A nanobody against the N-terminal MaoC-like dehydratase domain protein of Virgibacillus dokdonensis

A tryptophan on one of the target's helices, with an arginine a turn away, was the most distinctive feature of the site, which also took in a second helix, a proline-rich loop and a strand. The target was a Virgibacillus dokdonensis protein annotated as containing an N-terminal MaoC-like dehydratase domain, and the binder was a nanobody. Every structure and every change in binding described here came from computation rather than experiment.

Target sequence: MRYRQQIKLTNAWIKRYAQSIGAPLQQKNNAFIAPSTMPTIFWQCFPNPPLHNCVVIHGSQQFIYSKPLVSGMVLDCELTLVKRKKLDTYTFFVFELTCKYNNCICVVSTITLKQVGVSTEVKSNK

Starting nanobody: QVQLQESGGGLVQAGGSLRLSCAASEHTSSIDKVGWFRQAPGKEREFVAAILEFAELTYYADSVKGRFTISRDNAKRTQYLQMSSLKPEDTAVYYCAAWEFDYSSGTYRFNGYWGQGTQVTVSS

Here is the predicted structure of the unmutated complex.
Amino acid sequence: MRYRQQIKLTNAWIKRYAQSIGAPLQQKNNAFIAPSTMPTIFWQCFPNPPLHNCVVIHGSQQFIYSKPLVSGMVLDCELTLVKRKKLDTYTFFVFELTCKYNNCICVVSTITLKQVGVSTEVKSNK
Amino acid sequence: QVQLQESGGGLVQAGGSLRLSCAASEHTSSIDKVGWFRQAPGKEREFVAAILEFAELTYYADSVKGRFTISRDNAKRTQYLQMSSLKPEDTAVYYCAAWEFDYSSGTYRFNGYWGQGTQVTVSS
Repeated sequence: MRYRQQIKLTNAWIKRYAQSIGAPLQQKNNAFIAPSTMPTIFWQCFPNPPLHNCVVIHGSQQFIYSKPLVSGMVLDCELTLVKRKKLDTYTFFVFELTCKYNNCICVVSTITLKQVGVSTEVKSNK
Repeated sequence: QVQLQESGGGLVQAGGSLRLSCAASEHTSSIDKVGWFRQAPGKEREFVAAILEFAELTYYADSVKGRFTISRDNAKRTQYLQMSSLKPEDTAVYYCAAWEFDYSSGTYRFNGYWGQGTQVTVSS
């Protein structure tokens, strides 16, 4: 399974993400540099992953960078389902995320997710 | 926390249009994503459309591309789903949704809020 999405890195989004994780906002040449963990949230930009209706716990994330992500980029992203394993109480997913800018890879990330249920909640518990 | 209220559903003939609205409460300071889902009788809830607020990203399920438009008015804390060229297959309860991300525990968590739903019925 492969899902494709163009993802625009805006100033506002990088600022929002950096503030949310308590990271300093870094700038170069009038562009903000995305914190290195920011691809963690890109899987949510994809319209078709089977997880939109589900309660999902993020397990782990690994990143291999070739080029930093900066505001103003429009990334060509591909999310690939690498592994699915159904267990008694949850389903385990491994995704690979590849983000390209001008046809050159910027980051490859491995994302581990646990689906623990079908979401019927008005809001989740903390 | 976040309270969501849908409106604008109803009965419409095939080929017609409807505009759904979803209003959010004053407690929305951490919402990162808003969207619409639908559920037809006897079927699983399916994704329709979403906006990722700070990424300026809108996206749609393939079944509604070119016919539906999601938008929002930040001043009114309201999101909209403009539905055009409606088909009987679009008949469903439409749910508004909003999500916030929890980074606080060293575990990335996905929190979601859902409205009560509004019925859309498309007659052939």

Residues are numbered sequentially along each chain, without an antibody scheme. Initially, the binder's CDR2 covered that tryptophan, target Trp13, while CDR1 reached target Arg16 and Gln44 and CDR3 lay across the helices to target His58. A script chose the mutations, making each mutant from the best design so far, the current lead.

The first mutant combined D32A, L52P, Y103N and G112V, and the predicted verdict was strongly detrimental. It could not be placed reliably on the target. In the starting binder, Asp32 had formed a salt bridge with target Arg16, Leu52 had rested on target Trp13 and Cys45, and Tyr103 had covered target Tyr17, Ser20, Ile21 and Ile41. Losing a charge and an aromatic ring while constraining CDR2 with proline offered several possible causes. The starting design remained the current lead.

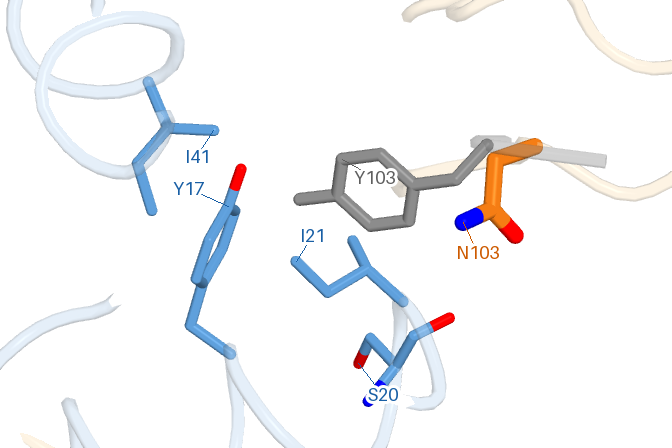
Y103N laid onto the earlier pose beside target Tyr17, Ser20, Ile21 and Ile41, with the old side chain gray, the new one orange and target residues blue. These views use one predicted model apiece and draw its polar contacts as dashes; some don't hold up in repeat predictions, and the text doesn't count them.

F54L, in CDR2, seemed to help binding in the prediction. Like the phenylalanine, leucine sat against target Ala12, Trp13 and Arg16 and hydrogen-bonded through its backbone to target Thr10. Nearby, binder Tyr59 gained a hydrogen bond to the backbone of target Phe46. The smaller hydrophobic group may have let the loop settle better, although its unchanged partners did not explain the gain. This mutant became the current lead.

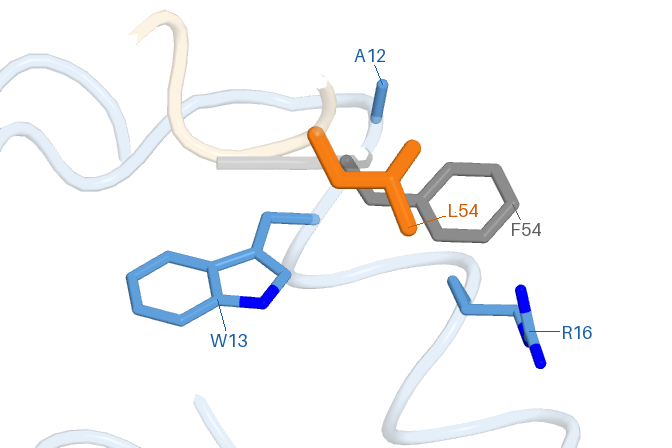
F54L with target Ala12, Trp13 and Arg16.

Once K33P, L57I, F101L and R109T were introduced, the nanobody was expected to bind far more loosely. No dependable pose emerged. Binder Lys33 had hydrogen-bonded to target Asn48 and the backbone of target Gln44 and Phe46, which proline could not do. Binder Leu57 had touched target Gln5 and Cys45, and binder Phe101 had lain against target Ile41, Trp43 and Gln44, while binder Arg109 had no stable partner. The cause could not be isolated, and all four were dropped.

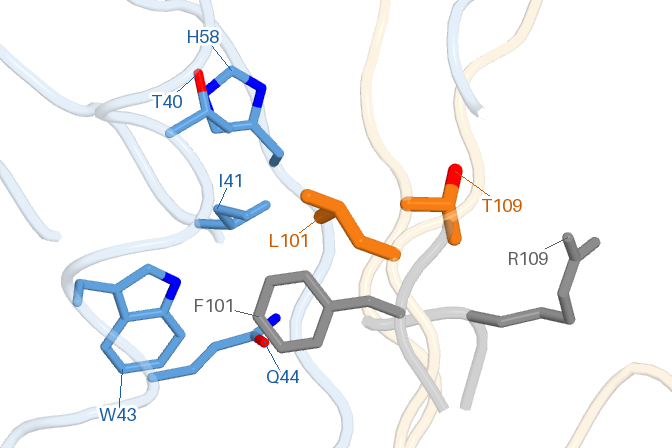
F101L and R109T with target Thr40, Ile41, Trp43, Gln44 and His58.

For D32S, Y59N, F101Y and N111P together, the computed verdict was inconsequential. Binder residue 32 traded its salt bridge for a hydrogen bond to target Gln44. Binder Asn59 kept only target Pro47 of the tyrosine's partners, Tyr101 touched only target Gln44, and Pro111 lost the asparagine's hold on target Cys54 and Val55. In the shifted pose, however, binder Gly106 and Tyr108 made backbone hydrogen bonds with target His58 and Val56, perhaps offsetting the losses. The current lead stayed.

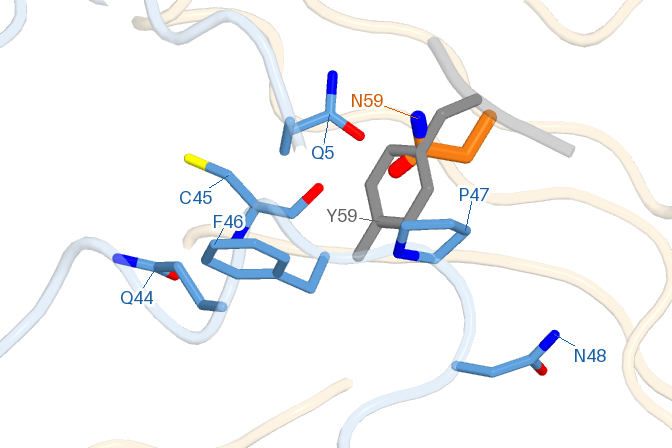
Y59N with target Gln5, Gln44, Cys45, Phe46, Pro47 and Asn48.

A55P, in CDR2, appeared to hurt modelled binding badly. Proline still touched target Trp13, as alanine had, and also reached target Cys45. But the pose moved, breaking the bond from binder Leu54 to target Thr10 and the salt bridge from binder Glu56 to target Lys8. New hydrogen bonds near target Gln44 and Cys45 evidently did not compensate. The loop probably had little room for more than alanine here, and the mutation was discarded.

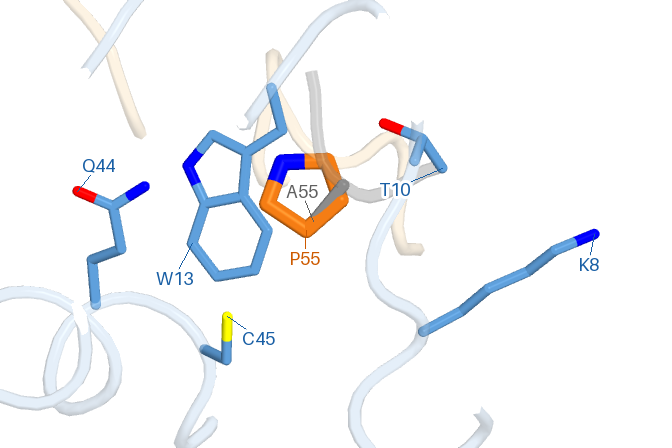
A55P with target Lys8, Thr10, Trp13, Gln44 and Cys45.

With K33L, L52N, Y103V and F110Y in place, predicted binding was much looser. Binder Tyr110 gained contacts with target Trp43 and Gln44 in an altered pose, but the other new side chains only grazed the target. Leucine could not supply the hydrogen bonds of binder Lys33, asparagine lost the grip of binder Leu52 on target Gln44 and Cys45, and valine seemed too short to span the helices as binder Tyr103 had. None was kept.

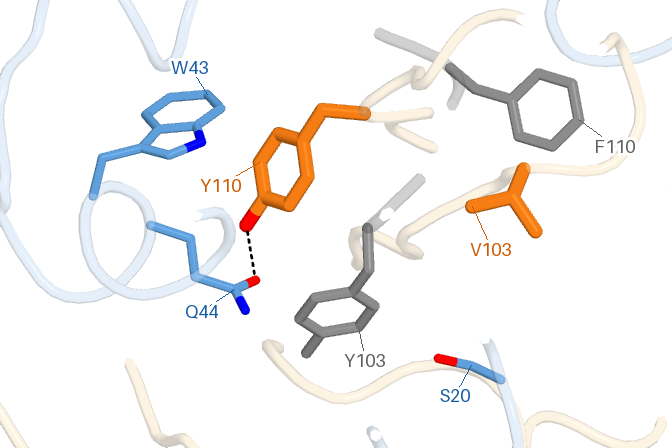
Y103V and F110Y with target Ser20, Trp43 and Gln44, the old binder laid onto the new pose.

The mutant carrying E100W, F101Y, N111D and Y113R was assessed as beneficial for predicted binding. Binder Tyr101 lay against target Ile41 and His58 and hydrogen-bonded to target Trp43 and His58, suggesting that a hydroxyl suited this partly polar patch. The same mutation had made no such bonds in the earlier combination, so context mattered. Binder Asp111 gave up the asparagine's bond to target Cys54, and binder positions 100 and 113 had no lasting contacts before or after. As the pose adjusted, binder Ser29 gained a backbone hydrogen bond to target Arg16. All four passed into the current lead, with the credit unassigned.

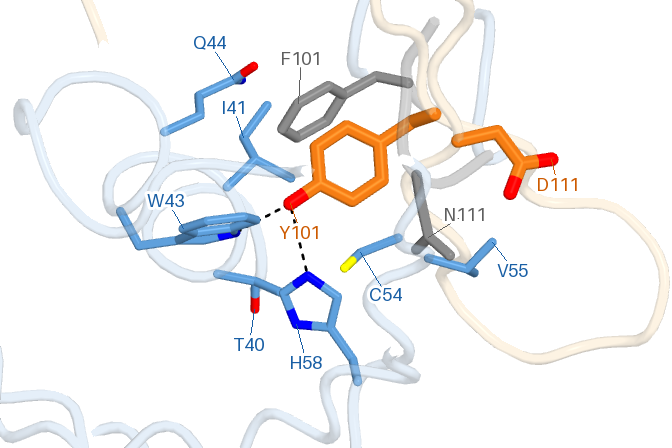
F101Y and N111D with target Thr40, Ile41, Trp43, Gln44, Cys54, Val55 and His58.

E53W, F110S and R113Y together seemed to help computed binding. Binder Phe110 had lain on target Trp43 and Gln44, with a backbone bond to target Val56. In a new pose, serine instead sat against target His52 and hydrogen-bonded to the backbone of target Asn53 and Cys54. A small polar residue plausibly let CDR3 approach that loop closely. Binder Lys33 and framework Phe47 also reached target Pro50 and Pro49, respectively. Neither binder Trp53 nor the restored Tyr113 held a contact, though indirect effects remained possible. All three were carried forward.

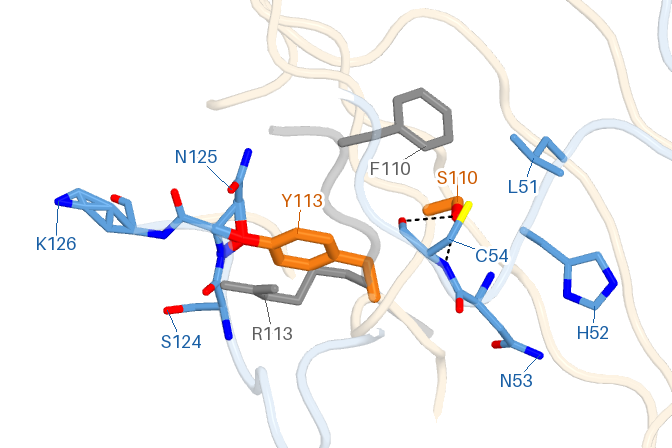
F110S and R113Y with target Leu51, His52, Asn53, Cys54, Ser124, Asn125 and Lys126, the old binder laid onto the new pose.

Once K33L, Y103L, S110Y and D111Y were made, the nanobody was predicted to hold the target far more loosely. Binder Tyr110 moved to target Trp43, abandoning the serine's bonds to the loop, and binder Tyr111 lost the aspartate's contact with target Ser119. The leucines merely brushed the target, where binder Lys33 and Tyr103 had hydrogen-bonded to target Gln44 and Trp13. The framework also slipped off target Pro50 and His52. These lost anchors probably acted together, and the current lead stood.

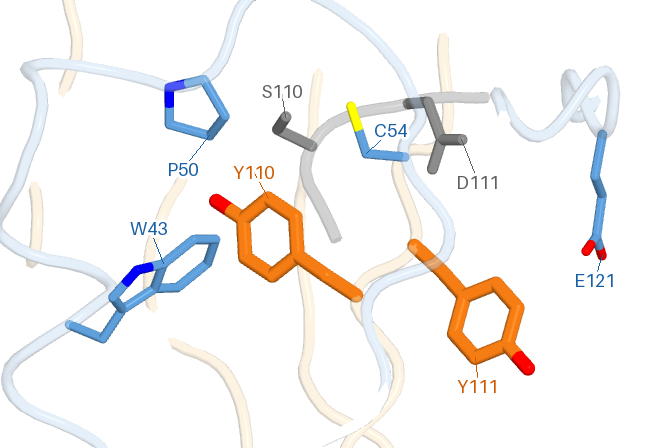
S110Y and D111Y with target Trp43, Pro50, Cys54 and Glu121, the old binder laid onto the new pose.

For A55T alone, the modelled verdict was severely detrimental. Alanine had fitted against target Trp13, whereas the threonine mutant had no credible placement. As with proline, the larger side chain probably crowded a tight spot. Alanine was retained.

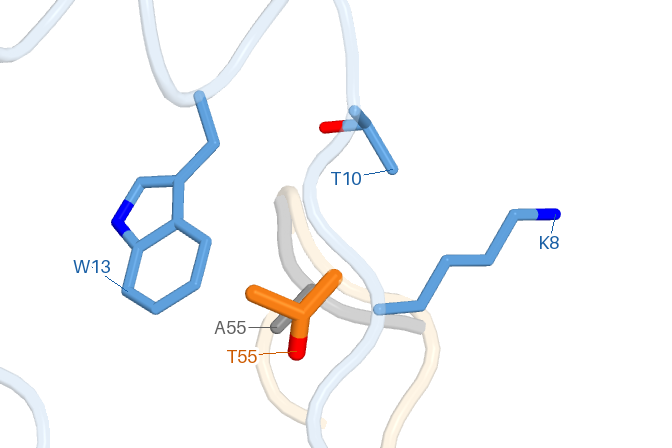
A55T with target Lys8, Thr10 and Trp13.

A50G, in CDR2, looked very harmful to predicted binding. Alanine had only skimmed target Pro50, and glycine made no persistent contact. Yet the pose changed, and binder Ile31, Lys33 and Phe47 lost target Arg16, Pro50 and Pro49, respectively, although binder Tyr59 and Tyr108 found new partners. The methyl group may have supported the binder's own shape. The mutation was not kept.

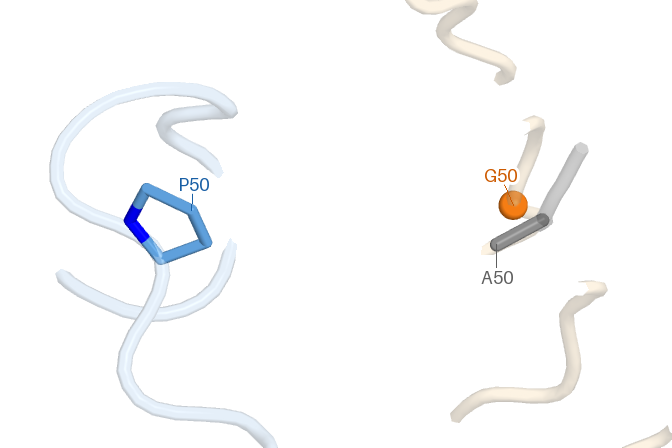
A50G with target Pro50.

With S30P, L52K, A55Y and Y59D installed, much weaker binding was expected. The complex could not be modelled with confidence. Charges replaced binder Leu52, which had lain on target Trp13 and Gln44, and binder Tyr59, which had covered target Cys45, Asn48 and Pro50. Burying charge is costly, and tyrosine probably overfilled binder position 55. Binder Ser30 had scarcely met target Arg16. The set was rejected.

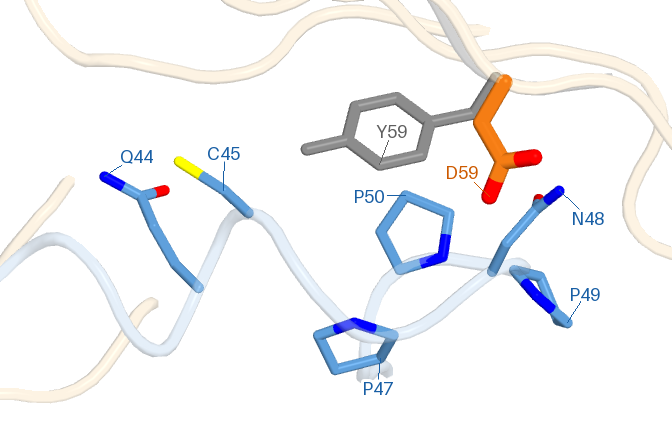
Y59D laid onto the earlier pose beside target Gln44, Cys45, Pro47, Asn48, Pro49 and Pro50.

The computed verdict on I31E, A50L, A55K and G112F was heavily detrimental. No trustworthy pose was found. Binder Ile31 had bonded to target Arg16 through its backbone, and binder Gly112 had lacked a regular partner. Enlarging binder Ala55 beside target Trp13 was again a likely cause, though the bulk added at binder positions 50 and 112 could also have contributed. The current lead was unchanged.

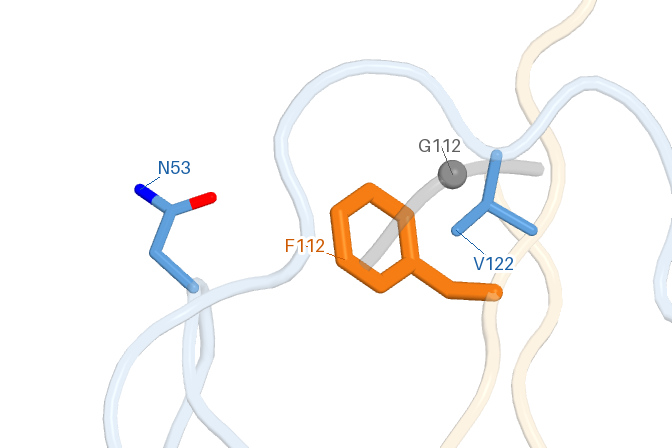
G112F laid onto the earlier pose beside target Asn53 and Val122.

L52D, L57M, Y103R and Y108N seemed to damage predicted binding greatly. This mutant had no reliable pose either. Binder Tyr103 had bridged the helices, while binder Tyr108 had rested on target Trp43 and Val56 and hydrogen-bonded to the backbone of target Leu51. Removing both rings and putting a charge beside target Trp13 probably mattered more than the conservative change near target Gln5 and Cys45. All were discarded.

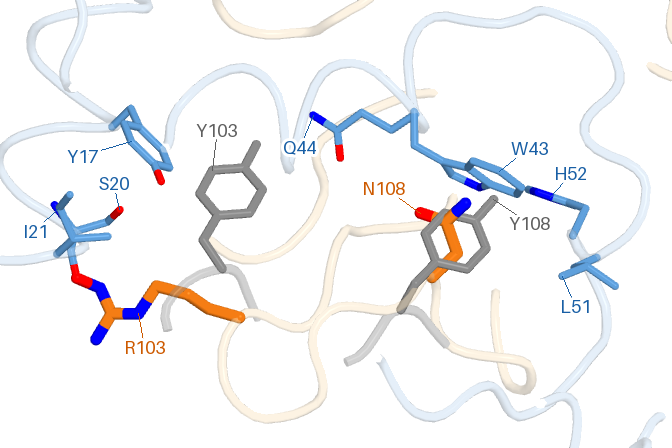
Y103R and Y108N with target Tyr17, Ser20, Ile21, Trp43, Gln44, Leu51 and His52.

Once L54V, S104K and G106A were introduced, the nanobody was predicted to bind about as before. Binder Val54 kept the bond to target Thr10 and the contact with target Trp13 but lost target Ala12 and Arg16. Binder Ala106 preserved the backbone pairing with target His58 and added packing there, while binder Lys104, like serine, hardly reached target Ser20 and Ile21. Small gains and losses may have cancelled, and the current lead stayed.

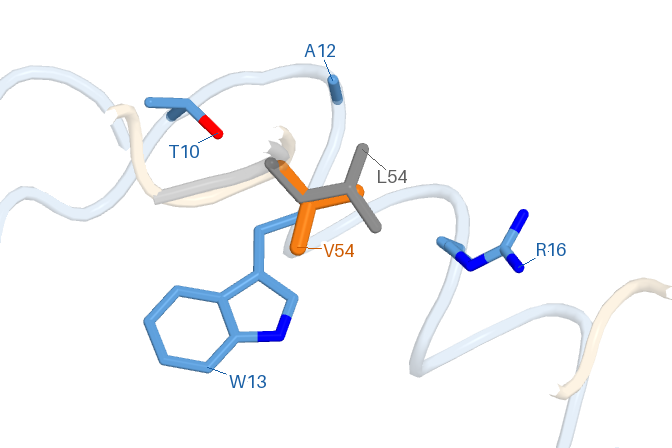
L54V with target Thr10, Ala12, Trp13 and Arg16.

Y59W, in CDR2, seemed not to matter for modelled binding. Tryptophan covered the same target Cys45, Asn48 and Pro50 as tyrosine, while the hydrogen bond moved from the backbone of target Cys45 to that of Pro47. Binder Leu57 lost touch with target Gln5. The larger ring apparently fitted without adding anything, and tyrosine was retained.

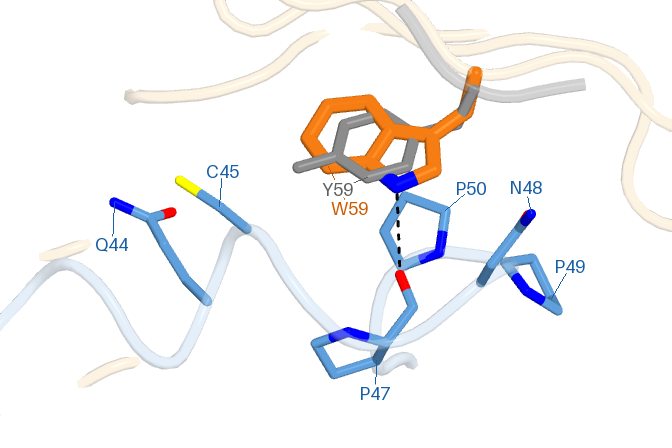
Y59W with target Gln44, Cys45, Pro47, Asn48, Pro49 and Pro50.

The best design overall carried E53W, F54L, E100W, F101Y, F110S and N111D. It was predicted to bind far better than the starting nanobody, with a confidently modelled interface.

Final nanobody: QVQLQESGGGLVQAGGSLRLSCAASEHTSSIDKVGWFRQAPGKEREFVAAILWLAELTYYADSVKGRFTISRDNAKRTQYLQMSSLKPEDTAVYYCAAWWYDYSSGTYRSDGYWGQGTQVTVSS

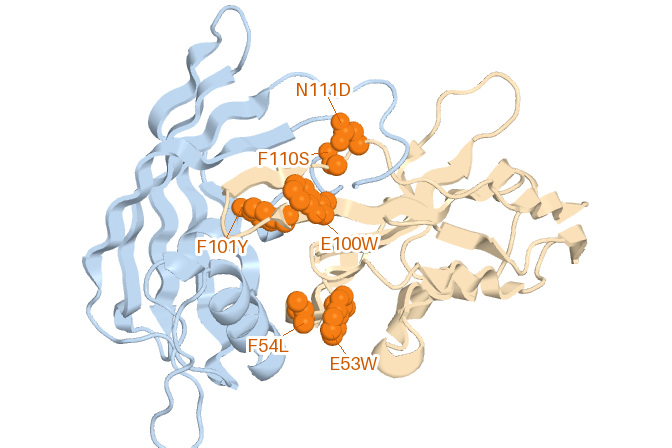
The whole final complex, with the target pale blue, the binder pale orange and side chains that differ from the start as orange spheres.

The predictions favored a compact, hydrophobic CDR2 around target Trp13, with leucine at binder position 54 and alanines at 50 and 55, the preferences tested most directly. Grouped mutations gave weaker support for binder Leu52, for Lys33 bonding to target Gln44, and for tyrosines at binder positions 101, 103 and 108, whose rings and hydroxyls suited the partly polar surface around target Tyr17, Ile41, Trp43 and His58. A small polar residue at binder position 110 suited the backbone of target Asn53 and Cys54. Binder Asp32 and Glu56 complemented target Arg16 and Lys8, although the former appeared replaceable, and binder position 59 tolerated some variety. The predictions argued against enlarging binder Ala55, trimming Ala50 to glycine and, less certainly, making Leu52 polar or removing the CDR3 tyrosine rings.